# Designing a minibinder for a bacterial putative pre-16S rRNA nuclease

The target is a putative pre-16S rRNA nuclease from bacteria.

Target sequence: MARILALDPGTRRCGVALSDTEETLAFPRPALEVDMRLIGEIRRLCDDDGVELVVVGRPRSLAGQETASTHVADEFFHALETALEIPVIQADERLTTATASRQLRDAGVSAKAQRARVDSAAAVVLLESVLEARRAE

Starting binder sequence: SDEEARINLKIQLILAIMAEDPKEFLELMIERMRPLVEFEKRDKEIADEVLKLAKRVVREKAEENPELEEVVEKIEDASPEELLEILKEAKEKL

Co-folded model of the target and the binder:
Amino acid sequence: MARILALDPGTRRCGVALSDTEETLAFPRPALEVDMRLIGEIRRLCDDDGVELVVVGRPRSLAGQETASTHVADEFFHALETALEIPVIQADERLTTATASRQLRDAGVSAKAQRARVDSAAAVVLLESVLEARRAE
Amino acid sequence: SDEEARINLKIQLILAIMAEDPKEFLELMIERMRPLVEFEKRDKEIADEVLKLAKRVVREKAEENPELEEVVEKIEDASPEELLEILKEAKEKL
Repeated sequence: MARILALDPGTRRCGVALSDTEETLAFPRPALEVDMRLIGEIRRLCDDDGVELVVVGRPRSLAGQETASTHVADEFFHALETALEIPVIQADERLTTATASRQLRDAGVSAKAQRARVDSAAAVVLLESVLEARRAE
Repeated sequence: SDEEARINLKIQLILAIMAEDPKEFLELMIERMRPLVEFEKRDKEIADEVLKLAKRVVREKAEENPELEEVVEKIEDASPEELLEILKEAKEKL
């Protein structure tokens, strides 16, 4: 069994989450800087942790329309497909914000600390939804 | 490698569009265009590819940011160096 890596890019940082080898739990990892080393760092993570699948989110508006964020996500996904030798997939990010807030609240993290430490929290939420979907298959 | 550098340049430019503030967007584009100017000296074909992407990113950002409309008009035929100067000038006006 292999690990799944989830990525949540922002303007300057890219959130990172990694599954266990049994695909049951998602764990945050330190976010990566969005600089000239990003692809190399992602490759190194994949090699070091035995990642065989990478997941990127695909946001849409509540009405299901594609937005500027959707186009950004598609371009990031395509760049990763080109750069990585392992499969890359996109996952629906609907309700991600509400889920992230609930998980941080359950862990007892204050709203202020949430804002300061959410670099990888959204990646964890994305990965958890992917793990749930894979179990339902 | 040059392939990895190309991909990283493209990713950085694409992700700049997520900035909410047009001044921050221009700052990110300026930072991320500097390596492209140097890259043009090594491989013009790759530099042209990345330059087209940078222009597309600016055009897409301008759709929701009227402060950037004048920039879109100026960049159509810009070289990497000219694009960098246009972005710097626009940032100073904001």

All structures and outcomes here are computed by a predictive model, and none is measured in the laboratory.

## 1. E60->R

The binder mutation E60->R, in helix 3, is predicted to impair binding relative to the starting design, which remains the reference, the best design so far. The glutamate only grazes target H71, yet the arginine mutant cannot be placed with confidence. So light a contact does not explain the loss.

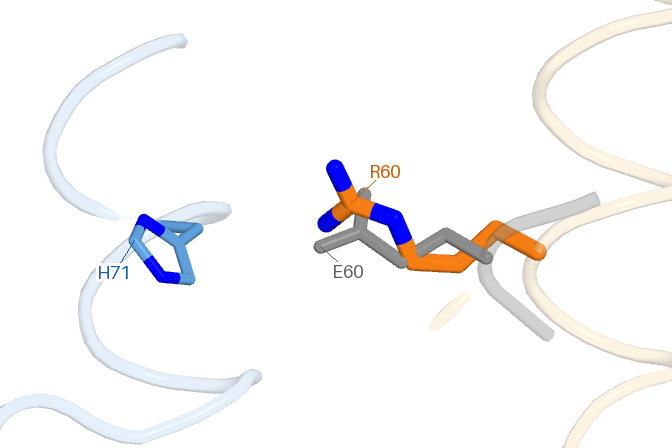
E60->R beside target H71, with the old side chain in gray, the new one in orange and the target residue in blue. Only one of the repeated predictions is pictured each time, with dashes for its possible hydrogen bonds; the text follows the consensus of the predictions, so the two can differ.

## 2. E24->L

With E24->L, in binder helix 2, predicted affinity decreases sharply. E24 makes only marginal contact with target T11, and leucine leaves the binder's placement uncertain. A hydrophobic group may suit this peripheral site less well than a carboxylate, though the contacts offer no clear cause.

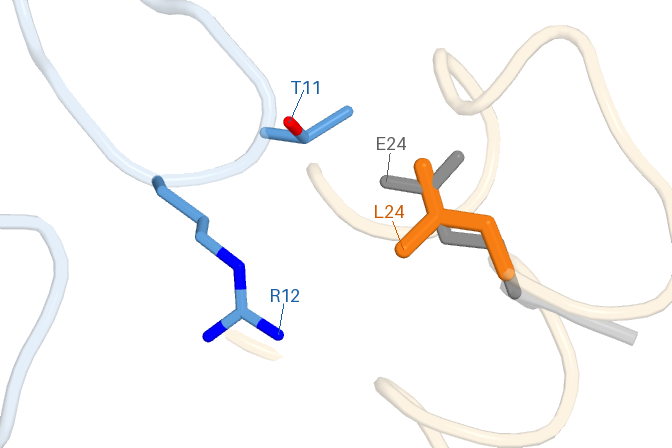
E24->L, shown with target T11 and R12.

## 3. E24->R

The E24->R mutant is far less likely to bind, by the model, and has no reliable bound arrangement. Removing the negative charge and reversing it are thus both costly. One possibility is that E24 attracts target R12 from a distance, although no salt bridge joins them. The reference keeps its glutamate.

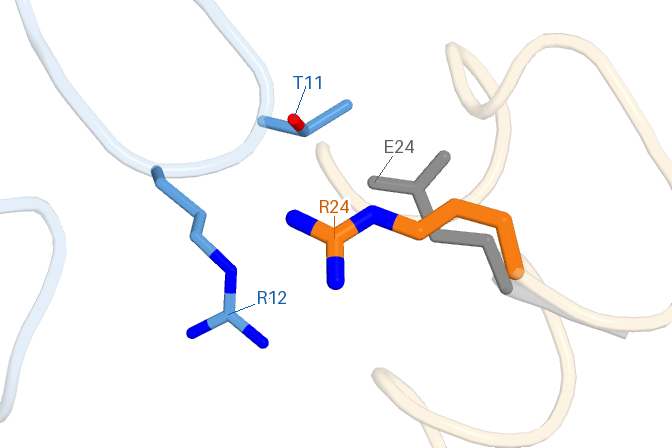
E24->R, shown with target T11 and R12.

## 4. L15->Q

In binder helix 1, L15->Q is predicted to be strongly deleterious. The leucine rests against target P9 and V34, both nonpolar, whereas the glutamine mutant yields no dependable complex. An amide probably pays to shed its water here without finding hydrogen-bond partners in return.

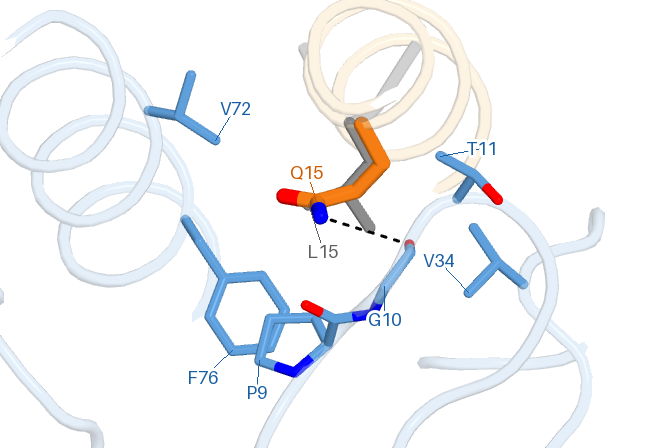
L15->Q among target P9, G10, T11, V34, V72 and F76.

## 5. R32->N

Predicted affinity decreases greatly with R32->N, in binder helix 2. The arginine donates a hydrogen bond to the backbone of target T11, in a loop. With asparagine, the model cannot settle on a binding mode. Asparagine can also donate hydrogen bonds, but is probably too short to span this gap.

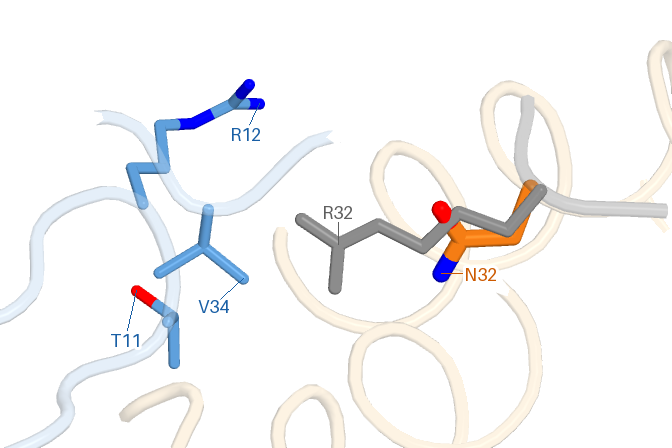
R32->N with target T11, R12 and V34.

## 6. L28->N

L28->N, also in binder helix 2, is predicted to impair binding severely. L28 lies against target T11 and R12, and the mutant's position on the target is unresolved. Even polar residues offer carbon surfaces for packing, and leucine likely covers these better than a small amide can. The starting design is still the reference.

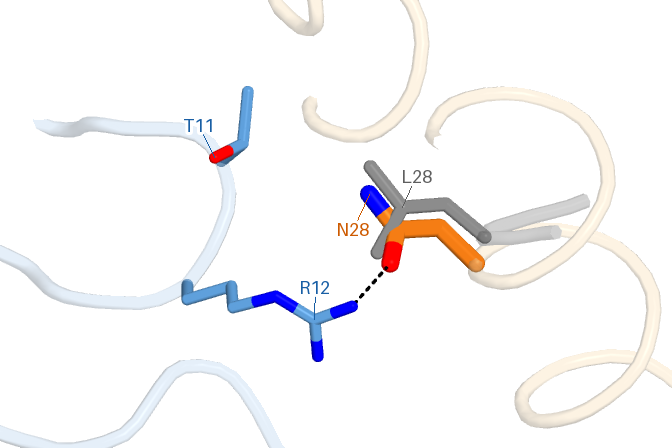
L28->N beside target T11 and R12.

## 7. L9->F

L9->F, in binder helix 1, is predicted to improve binding, and this mutant becomes the reference. Both side chains contact target M36. Aromatic rings pair well with methionine's polarizable sulfur, so the gain may come from a better fit to the same partner. It comes despite binder M18 losing its contact with target P9.

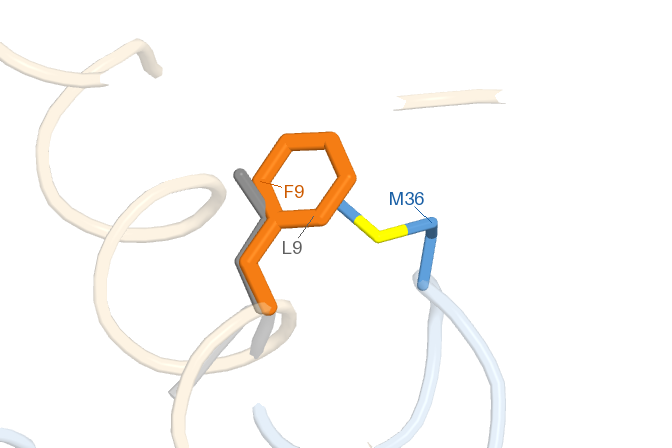
L9->F next to target M36.

## 8. E4->V

Adding E4->V, near the start of helix 1, makes the binder less likely to bind, by the model. In the reference, E4 touches target I39, hydrogen-bonds to the backbone of G40 and forms a salt bridge with R43. Valine retains only the I39 contact, which suggests that the polar interactions matter. The mutation is dropped.

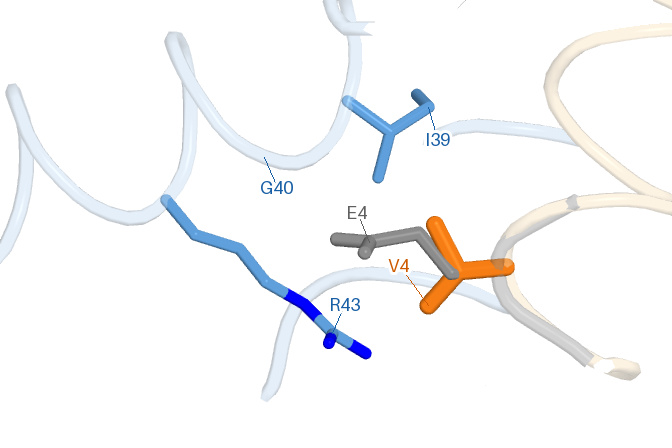
E4->V with target I39, G40 and R43.

## 9. L15->Y

For L15->Y, the decrease in predicted affinity is large. Leucine's fit against target P9 and V34 gives way to an uncertain complex. Tyrosine may be too bulky, or its hydroxyl hard to bury. Taken with the glutamine mutant, this points to a site that prefers a medium-sized, wholly nonpolar side chain.

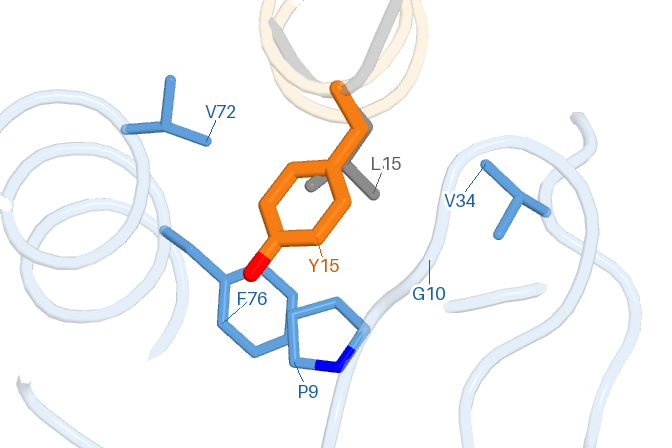
L15->Y, overlaid on the reference pose, with target P9, G10, V34, V72 and F76.

## 10. N8->Y

N8->Y, in binder helix 1, is predicted to be highly deleterious. N8 hydrogen-bonds to the target backbone at M36, L38 and I39 while nestling against M36 and I39. No trustworthy placement emerges for the mutant. Tyrosine's long, rigid side chain presumably cannot reproduce the geometry of a compact amide that both donates and accepts hydrogen bonds.

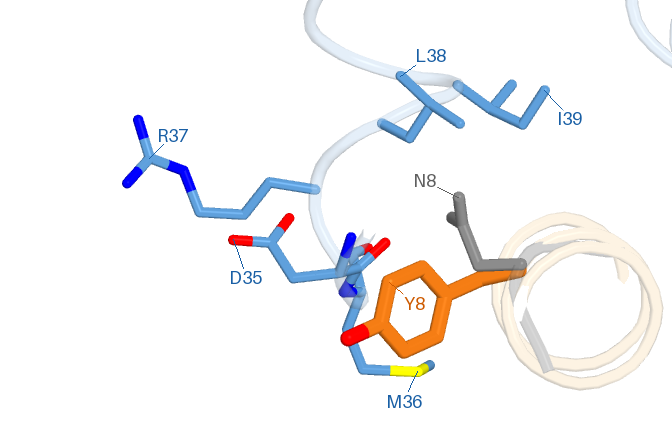
N8->Y, overlaid on the reference pose, with target D35, M36, R37, L38 and I39.

## 11. Q12->K

By the model, Q12->K in binder helix 1 makes binding much less likely. Glutamine lies along target V34 and D35, but the lysine mutant has no well-defined bound position. Although a nearby aspartate might seem to invite a positive charge, the cost of holding that charge against nonpolar V34 may outweigh any attraction.

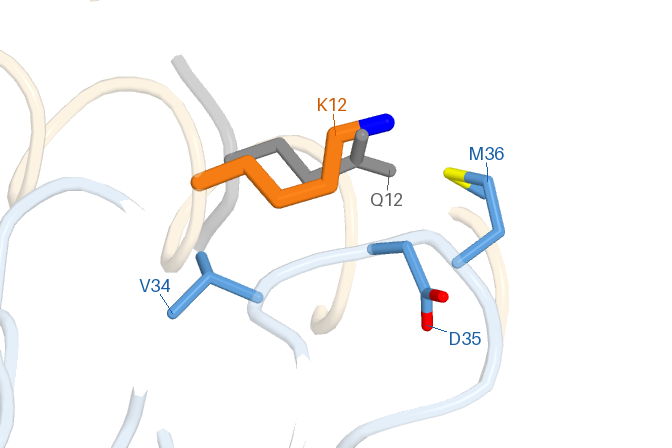
Q12->K beside target V34, D35 and M36.

## 12. E31->Y

E31->Y, in binder helix 2, is predicted to impair binding greatly. The glutamate forms a salt bridge with target R12, and with tyrosine the model is unsure how the proteins meet. An aromatic ring can stack on arginine, but apparently does not substitute for the charge pair here.

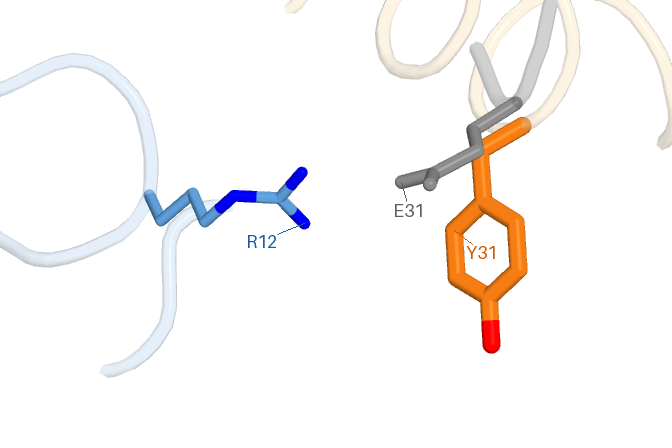
E31->Y next to target R12.

## 13. R56->G

Predicted affinity decreases with R56->G, in binder helix 3. R56 pairs with target E75 in the starting design, but has no persistent target contact in the current reference, and glycine has none either. Direct contacts therefore do not account for the result. Glycine's flexibility may instead destabilize the helix.

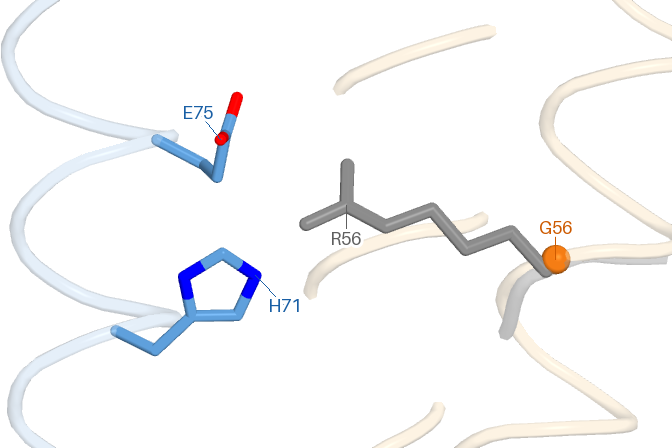
R56->G, shown with target H71 and E75.

## 14. N8->K

The N8->K mutant is far less likely to bind, according to the model, which finds no convincing placement for it. Lysine is long and charged, and its side chain cannot accept hydrogen bonds, so it probably cannot replace asparagine's links to the backbone of target M36, L38 and I39. The reference still carries L9->F alone.

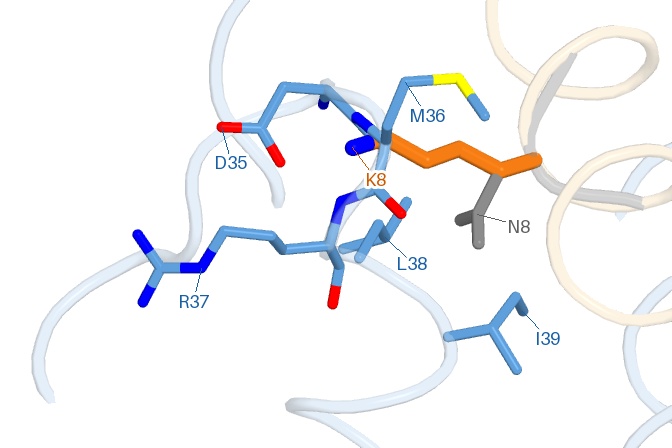
N8->K, overlaid on the reference pose, with target D35, M36, R37, L38 and I39.

## 15. Q12->M

With Q12->M, predicted affinity increases greatly, and the mutation joins L9->F in the reference. Methionine keeps glutamine's contacts with target V34 and D35 and also reaches M36, the partner of binder F9. Elsewhere, binder E4 gains packing against target R43. A flexible, uncharged, hydrophobic chain seems to suit this loop, which would also explain why lysine fares poorly despite its similar length.

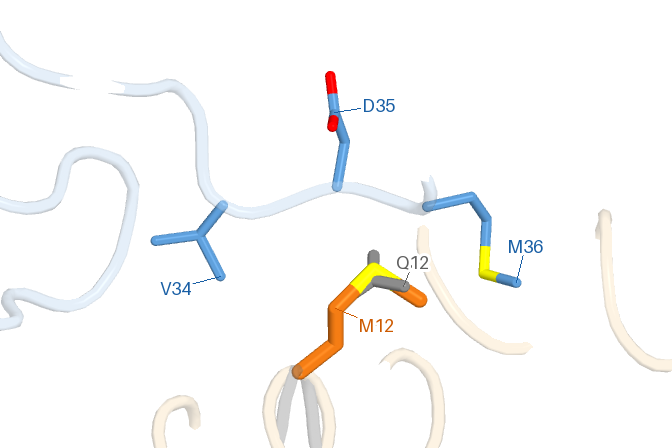
Q12->M beside target V34, D35 and M36.

## 16. M18->K

M18->K, toward the end of binder helix 1, is predicted to be beneficial and is carried into the reference. Methionine contacts target G10 and V72. Lysine keeps V72, gives up G10 and adds a hydrogen bond to the backbone of target P9. Its carbon chain likely stands in for methionine while its amino group engages a carbonyl. Binder E4 loses its packing against target R43, although their salt bridge remains.

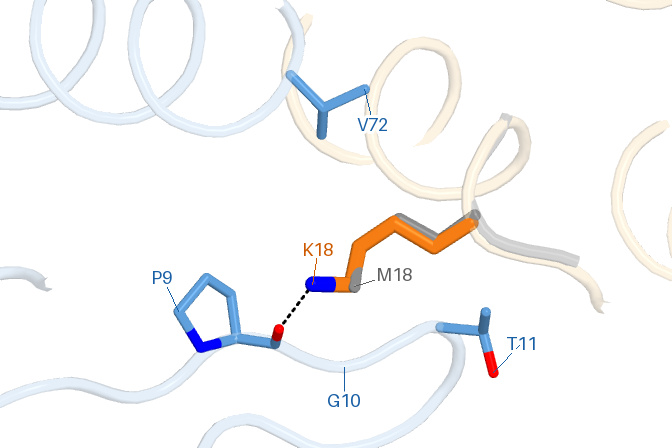
M18->K among target P9, G10, T11 and V72.

## 17. N8->H

N8->H is predicted to impair binding, so the reference keeps asparagine. Histidine preserves the hydrogen bonds to the backbone of target M36, L38 and I39, and extends the packing on M36 and I39 to L38. However, binder E4 loses contact with target I39. Histidine seems to mimic the amide better than tyrosine or lysine does, but its ring may nudge neighboring residues out of place.

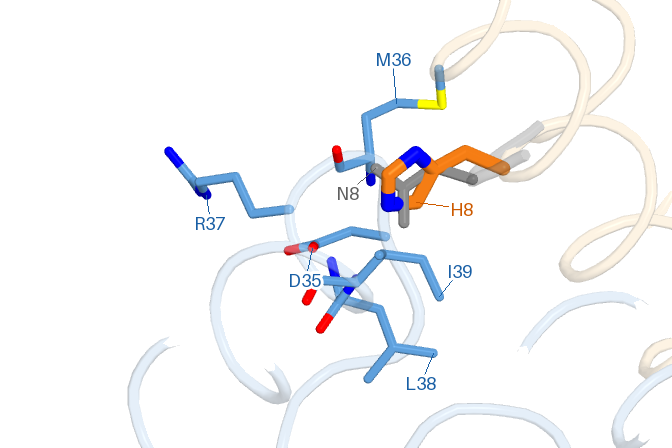
N8->H with target D35, M36, R37, L38 and I39.

## The final design and the target's preferences

The best design is L9->F/Q12->M/M18->K. Its modelled interface is confident, and its predicted affinity is far higher than that of the starting design.

Final binder sequence: SDEEARINFKIMLILAIKAEDPKEFLELMIERMRPLVEFEKRDKEIADEVLKLAKRVVREKAEENPELEEVVEKIEDASPEELLEILKEAKEKL

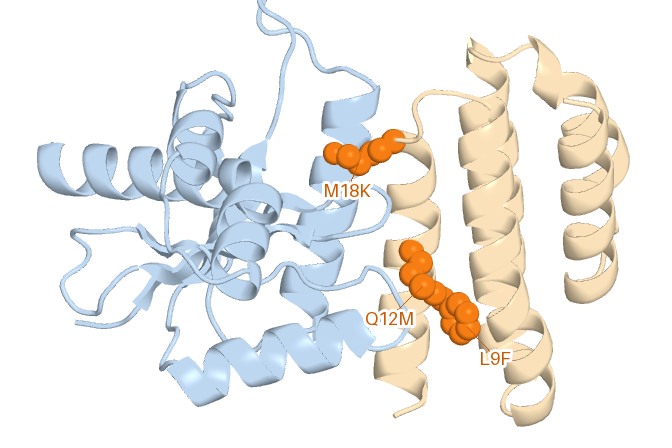
The whole final complex, with the target in pale blue, the binder in pale orange and the side chains of L9->F/Q12->M/M18->K as orange spheres.

The predictions favor a largely hydrophobic face on binder helix 1. Its I7, I11, I14 and I17, none tested by mutation, together cover target I39 and the helix bearing V72, F76 and A83. Beside the target loop from V34 to M36, the preferred binder residues are aromatic F9, flexible, nonpolar M12 and medium-sized, aliphatic L15.

Polar groups are favored where they meet the target backbone or an opposite charge. The binder's compact N8 bonds to the backbone of target M36, L38 and I39, while its long K18 and R32 reach that of target P9 and T11, respectively. Binder E4 pairs with target R43, and binder E31 with target R12, which the binder's hydrophobic L28 also covers.

The predictions argue against enlarging binder position 8, placing lysine at 12, adding polarity or bulk at 15, using a short amide at 28 or 32, and removing either salt bridge. They also favor keeping binder E24, R56 and E60, where the tested replacements lower predicted affinity even though these residues have little steady contact with the target.